Q: The target is a bacterial ferredoxin, with this sequence: MSYYQHHAFICCNQRAEGETCCNALGASELMAYAKDKVAAAKRNGPGQVRINKAGCLGRCDNGPVMVVYPEETWYTFLDKSDIDEIVEEHLIHGRIVERLKI

The starting minibinder is: KKELLAFLLMALEYMRHAIPVLENGSENVTYEQIFGEEPDEDDTEYEKYIKEMIKEVIEGLSSKEERLKALKSMKEEFAKLIELLENQ

Folding the sequences together gives this model.
Amino acid sequence: MSYYQHHAFICCNQRAEGETCCNALGASELMAYAKDKVAAAKRNGPGQVRINKAGCLGRCDNGPVMVVYPEETWYTFLDKSDIDEIVEEHLIHGRIVERLKI
Amino acid sequence: KKELLAFLLMALEYMRHAIPVLENGSENVTYEQIFGEEPDEDDTEYEKYIKEMIKEVIEGLSSKEERLKALKSMKEEFAKLIELLENQ
């Protein structure tokens, strides 16, 4: 019972003073990269894959985080390579990326 | 009919995200903590309206317990409406 096959909420919190987990500028760029990758795969259509901006999700101690539905899988990520794996494995093919789970 | 079903399904998905953020957060979790400080450029008109409904619940109620009760109740009512539409 869901509209999107996979729906990701990516933490884009800005204003992380001296904290490594809330690098909002870097997370915002990685979110944009993730959206572009889904669009390049032509999976951003109605009912397919949705990537949404989120604020601080309360788990930013280990770096930027996202949550992916319907599995409710929480990931940390640091760079485009992490995003590439999450998009390709989980958002497109439904396989959970165990190494990034938190 | 199809537009209403799409709206209700999207609303459920956003409430499914919002409820855990409220449950796991402090007494004063804000709308911006759920959906960010700036609008998502890809939000459809339905998603904008859904986010505004959630914002009104959060800002219109004074306690975490009341906010959670209201969102959970809305989620349950929308799920009932979806079942009714699918069973026609």

Every structure and outcome here is computed rather than measured, with each effect judged from a predicted interface.

The first candidate is P20V+L84I. Binder P20, in helix 1, only grazes target Y69 and E72, and L84, in helix 4, has no lasting contact. What happens?

A: Predicted affinity is much higher, and both mutations carry forward. V20 packs against target Y69, E72 and W74, while I84 stays off the interface. Nearby, binder R16 gains a salt bridge to target E72 and a hydrogen bond to the P70 backbone, and binder H17 bonds to target Y69. Replacing a helix-distorting proline probably seats this stretch better, though neither mutation is tested alone.

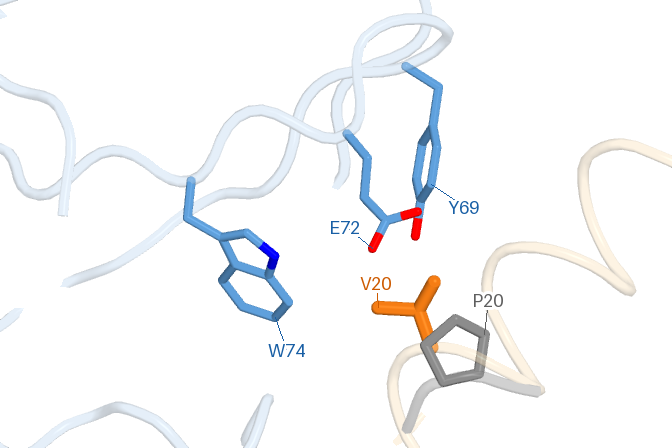
P20V beside target Y69, E72 and W74, with the old side chain gray, the new one orange and target residues blue. In every panel, a dashed line is a polar contact in that particular model; the discussion ignores those that don't recur across predictions.

Q: Next is E13M+E37A+D40P. In helix 1, E13 hydrogen-bonds to target H7 and the backbone of Y3 and Y4. In a binder loop, E37 brushes target N13, while D40 pairs with target K35 and R50 and bonds to the K53 backbone.

A: The calculation strongly disfavors it and yields no reliable binding pose, so there are no new contacts to read. Polar contacts are removed from separate patches at once, and the blame cannot be divided.

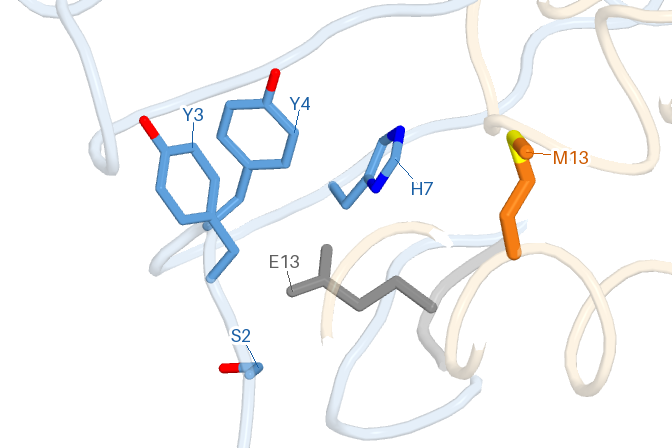
E13M overlaid on the earlier design's pose, with target S2, Y3, Y4 and H7.

Q: What about R16I+V20I? R16 lies against target Y69 while bonding to P70 and E72, and V20 sits on target Y69, E72 and W74.

A: The pair is predicted to be harmless, but is not kept. I20 covers the same residues as valine, and I16 retains only the packing on target Y69. The arginine's polar bonds therefore look dispensable.

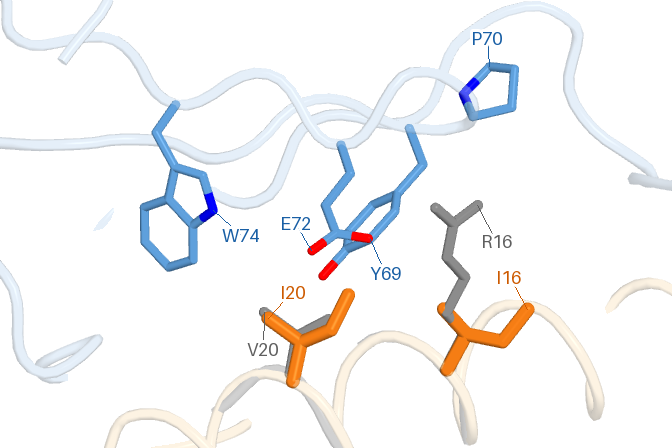
R16I and V20I with target Y69, P70, E72 and W74.

Q: How does F35W+G36S+E47W fare? F35, in helix 2, rests on target F9, and loop residue G36 skims target K53, A54 and G55. E47, in helix 3, hydrogen-bonds to target Y4 and forms a salt bridge with R50.

A: It is expected to be a weaker binder. W35 still meets target F9, and S36 adds a backbone hydrogen bond with target K53, but W47 makes no stable contact and binder D40 loses its bond to K53. Removing the acid beside target R50 may be costly, as may disturbing the loop.

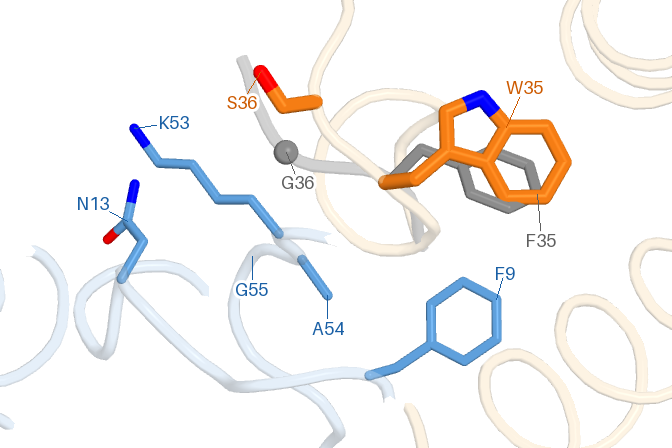
F35W and G36S near target F9, N13, K53, A54 and G55.

Q: P39V+D43S changes that same loop. P39 lightly touches target K53, while D43 pairs with target R50 and hydrogen-bonds to N52.

A: Predicted affinity is essentially unchanged, and the best design so far stands. V39 remains marginal and S43 gives up the salt bridge, while binder E32 and Q33 gain bonds to the target backbone at G55 and C56. Those may compensate, or the other acids around target R50 may suffice.

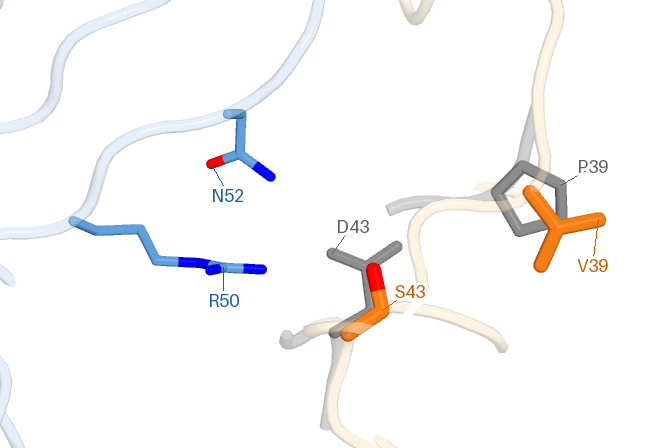
D43S and P39V with target R50 and N52.

Q: And L9M+L12K, in helix 1? L9 lies along target M1, S2 and Y3, and L12 has no consistent partner.

A: This is computed to be neutral and is not adopted. M9 reproduces the leucine's contacts, and K12 hydrogen-bonds to the backbone of target M1. A bond to a presumably mobile chain end may be worth little.

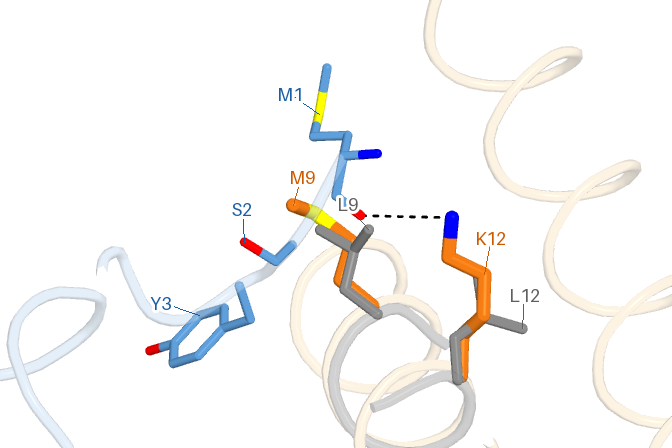
L9M and L12K beside target M1, S2 and Y3.

Q: What does A6R+Q33D do? A6, in helix 1, touches target Y3, and Q33, in helix 2, shares a backbone hydrogen bond with target G55.

A: The calculation favors it, making it the best design so far. Both new residues keep those contacts, while binder E13 gains packing on target Y4 and binder D40 on target N52. Arginine may offer the Y3 ring more surface, and aspartate may suit the target's nearby basic residues, but their contributions cannot be separated.

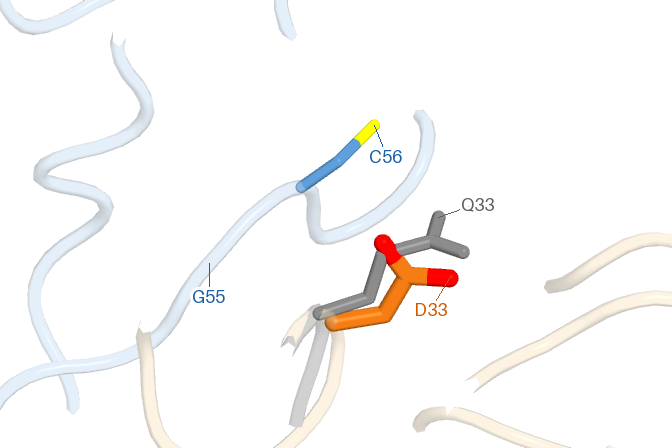
Q33D with target G55 and C56.

Q: Then comes L4M+L9K+I34M. L4, in helix 1, is off the interface, L9 now contacts target M1 and Y3, and I34, in helix 2, grazes target K53, A54 and G55.

A: Together they are predicted to be helpful, and all are carried forward. M4 stays clear of the target, K9 packs against target Y3, and M34 adds only a faint touch on target F9. Binder D40 gains a salt bridge to target R50 as binder D42 loses its own. These small shifts do not clearly explain the gain.

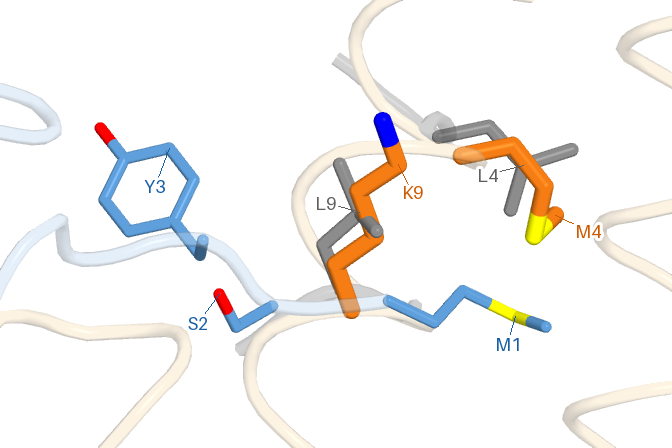
L9K and L4M with target M1, S2 and Y3.

Q: What of N24D+E32D+E47S? N24, in helix 1, leans on target W74, E32 has a backbone bond with target G55, and E47 holds target Y4 and R50.

A: Predicted affinity is lower. D24 finds a salt bridge with target R59, but D32 loses the backbone bond and S47 scarcely reaches target R50. The new charge pair apparently cannot repay those losses.

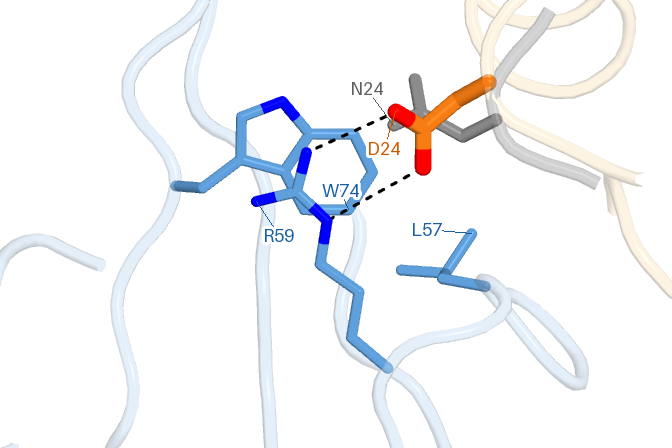
N24D among target L57, R59 and W74.

Q: Consider E13Y+H17Y+D43Y. E13 bonds to target Y3, Y4 and H7. H17, in helix 1, packs against target F9 and Y69 and bonds to the latter, and D43 pairs with target R50.

A: This is computed to be highly unfavorable, with no dependable placement of the binder. Tyrosines may be too bulky for these sites, though that cannot be checked without a pose.

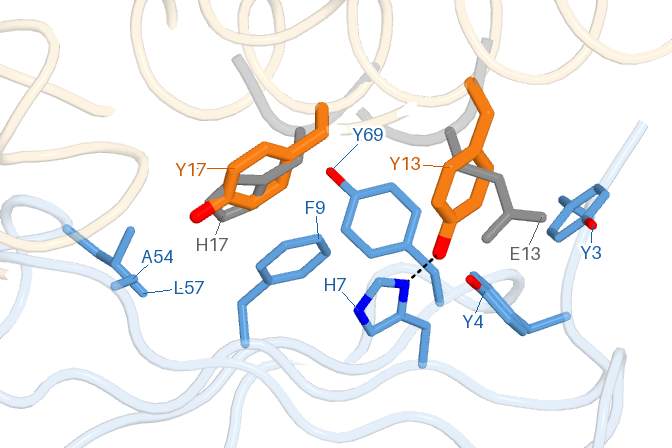
E13Y and H17Y with target Y3, Y4, H7, F9 and Y69.

Q: How about G36L+A79K? G36 sits lightly by target K53, A54 and G55, and A79, in helix 4, contacts target M1.

A: A much weaker binder is expected. L36 packs against target C12, K53 and A54 and bonds to the K53 backbone, and K79 still meets target M1. However, binder P39 loses its backbone bond to target K53, and D40 its packing there. A side chain at position 36 may displace the loop, although the lysine could also contribute.

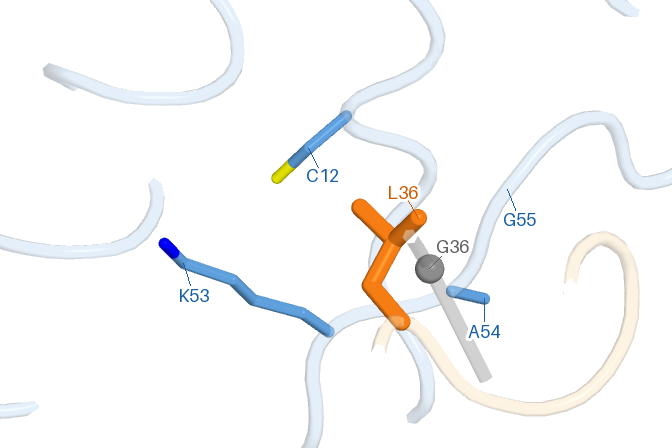
G36L beside target C12, K53, A54 and G55.

Q: In D40Q+D42M, both original loop residues form salt bridges with target K35. D40 also engages target R50, N52 and K53, and the backbone of D42 bonds to target R50. What is the result?

A: The pair is predicted to be harmful. Q40 preserves the packing on target N52 and K53 and the bond to the K53 backbone, but M42 hardly contacts target R50, and the salt bridges from both positions vanish. That suggests negative charge matters opposite this basic patch.

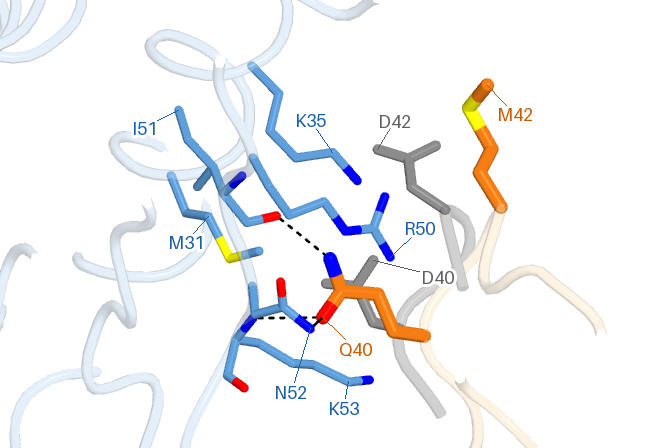
D40Q and D42M facing target K35, R50, N52 and K53.

Q: Next is R16V+V21F+E32T. R16 engages target Y69, P70 and E72. V21, in helix 1, brushes target C56 and L57, and E32 bonds through its backbone to target G55.

A: Predicted affinity is far lower. V16 keeps only target Y69, F21 packs against target L57, and T32 loses the backbone bond. Binder P39 also loses its bond to target K53. Since isoleucine is tolerated at position 16, the large ring at 21 or the change at 32 seems the likelier cause.

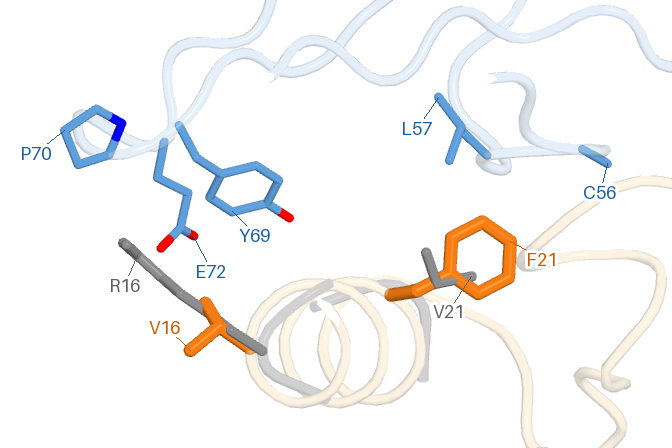
R16V and V21F with target C56, L57, Y69, P70 and E72.

Q: What happens with K9W+E13L+Y14S, all in helix 1? K9 rests on target Y3, E13 bonds to target Y3, Y4 and H7, and Y14 packs against target H7 and F9 while bonding to N52.

A: It is heavily disfavored by the calculation, and no trustworthy pose emerges. Serine removes an aromatic surface, and leucine may cover target backbone groups without bonding to them. Either could matter, as could the tryptophan's bulk.

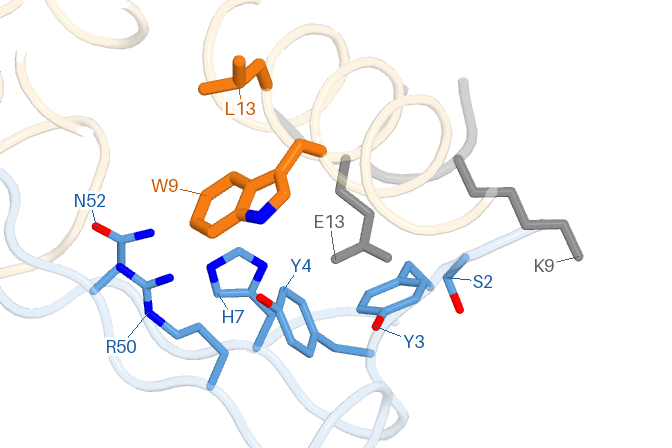
E13L and K9W overlaid on the earlier design's pose, with target S2, Y3, Y4, H7, R50 and N52.

Q: And G36I+P39D? G36 skims target K53, A54 and G55, and the backbone of P39 bonds to target K53.

A: The combination is computed to be unfavorable. I36 packs against target C12 and K53 through G55, and D39 bonds to target N52 and K53. Meanwhile, binder Y14 loses its bond to target N52, and binder D40 its hold on target K53. The new contacts seem to displace existing ones, as in the other candidates that replace G36.

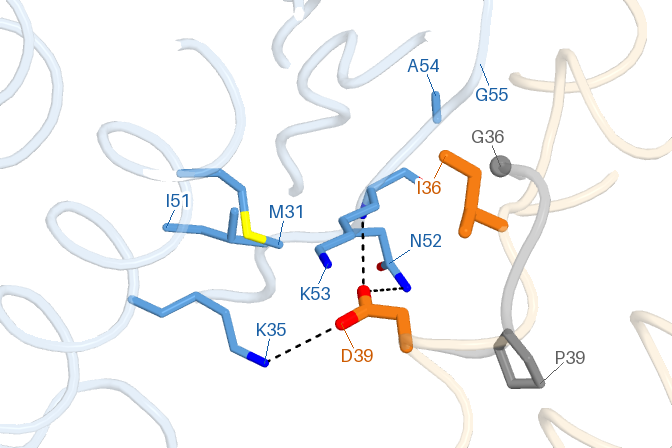
G36I and P39D near target N52, K53, A54 and G55.

Q: What about E13G+N24L? E13 packs along target S2, Y3 and Y4, with its hydrogen bonds to that backbone and to H7, and N24 touches target W74.

A: Predicted affinity stays about level, and neither mutation is kept. G13 merely grazes target S2, L24 still meets target W74, and binder K9 gains a backbone bond with target Y3. The glutamate is thus not essential in the model. Perhaps glycine leaves room for the target's chain end to settle, which methionine, tyrosine and leucine might not, although each of those comes with other mutations.

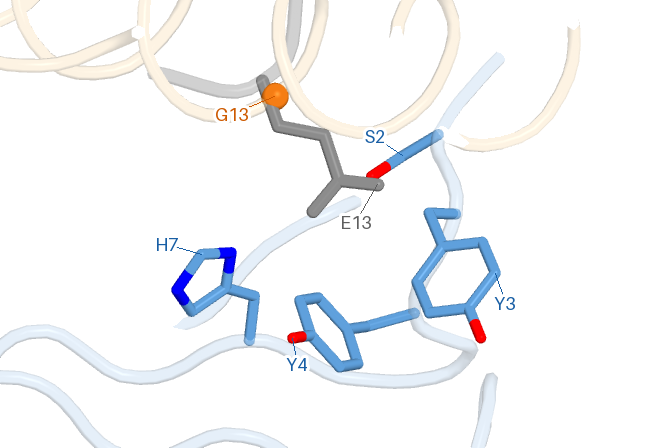
E13G with target S2, Y3, Y4 and H7.

Q: How does K9M+D33F do? K9 contacts target Y3, while D33 has a backbone bond with target G55 and packs against C56.

A: The calculation is indifferent, so the best design so far remains. M9 reaches target M1 as well as Y3, while binder L12 loses its packing on M1. F33 makes the same contacts as aspartate, consistent with a position that works mostly through its backbone and needs no charge.

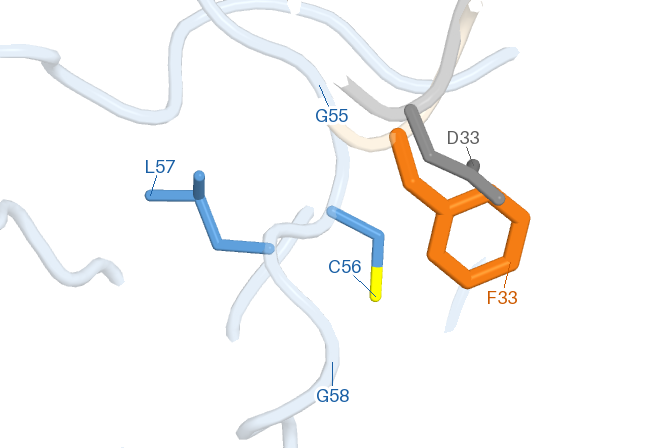
D33F beside target G55, C56, L57 and G58.

Q: Take V20H+K51I. V20 sits on target Y69, E72 and W74. K51, in helix 3, hydrogen-bonds to target N52 and lies near the like-charged target R50.

A: This is predicted to be very harmful. H20 bonds to target W74 but stops packing on E72, I51 leaves the interface, and binder P39, D40 and D42 lose bonds to target K53 or R50. Histidine may fit poorly where valine and isoleucine sit well. The K51 bond also disappears in the favored first candidate, so its loss alone is an unlikely explanation.

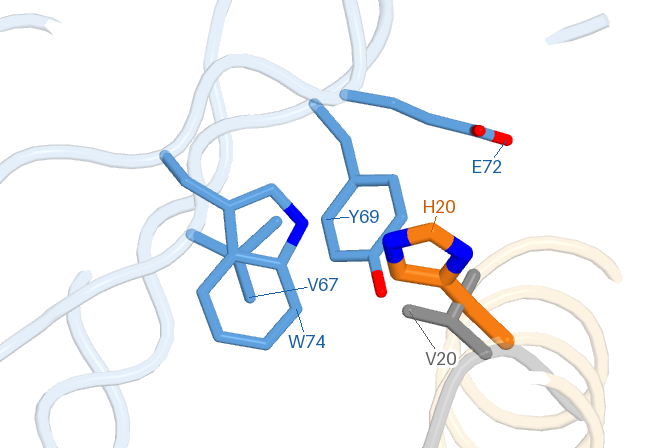
V20H among target V67, Y69, E72 and W74.

Q: What does L12V+E13G+R16Q give? L12 packs against target M1, E13 bonds to target Y3, Y4 and H7, and R16 engages target Y69, P70 and E72.

A: It is expected to bind about equally well and is not adopted. V12 and G13 make only glancing contacts, and Q16 keeps just the packing on target Y69. Binder Y14 and D40 gain contacts with target N52, which may compensate. Again, the polar bonds at binder positions 13 and 16 appear expendable.

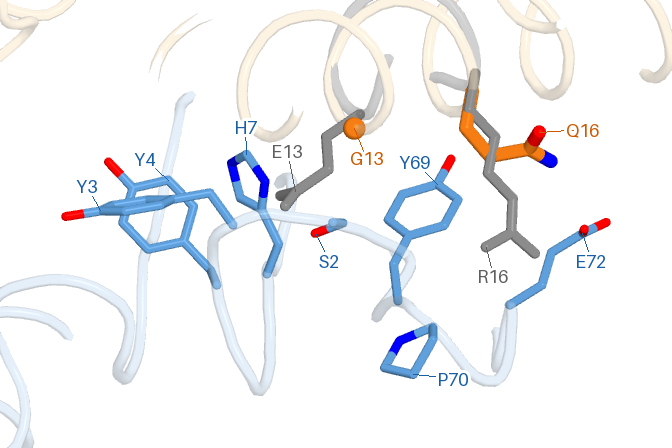
E13G and R16Q with target S2, Y3, Y4, H7, Y69, P70 and E72.

Q: Which design is best overall?

A: It is the eighth candidate, carrying L4M+A6R+L9K+P20V+Q33D+I34M+L84I relative to the start. Its predicted affinity is much higher than the starting design's, and its interface is modelled with confidence.

Its sequence is: KKEMLRFLKMALEYMRHAIVVLENGSENVTYEDMFGEEPDEDDTEYEKYIKEMIKEVIEGLSSKEERLKALKSMKEEFAKLIEILENQ

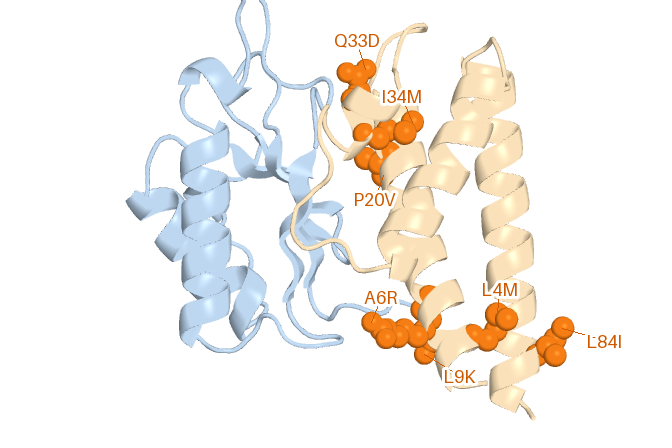
The whole final complex, with the target pale blue, the binder pale orange and side chains that differ from the start as orange spheres.

Q: What does this target want from a binder?

A: The predictions favor a helix laid across the target's aromatic residues, together with an acidic loop facing its basic patch. On helix 1, they favor valine or isoleucine at position 20, against target Y69, E72 and W74. The rings of binder Y14 and H17 cover target H7, F9 and Y69 and seem worth keeping, though neither is changed alone. Long side chains at binder positions 6 and 9 suit target Y3, and position 16 can pack on target Y69 without being charged.

Opposite target K35 and R50, the calculation favors retaining binder D40, D42 and E47, while D43 appears replaceable. It also prefers glycine at binder position 36, and E32 with its backbone bond to target G55.

The disfavored candidates suggest avoiding large nonpolar or aromatic residues at binder position 13, where glutamate and glycine are both accepted, along with histidine at 20 and perhaps phenylalanine at 21. These are inferences from combined mutations. Added contacts do not by themselves raise predicted affinity, especially when they loosen the loop's hold on target R50 and K53.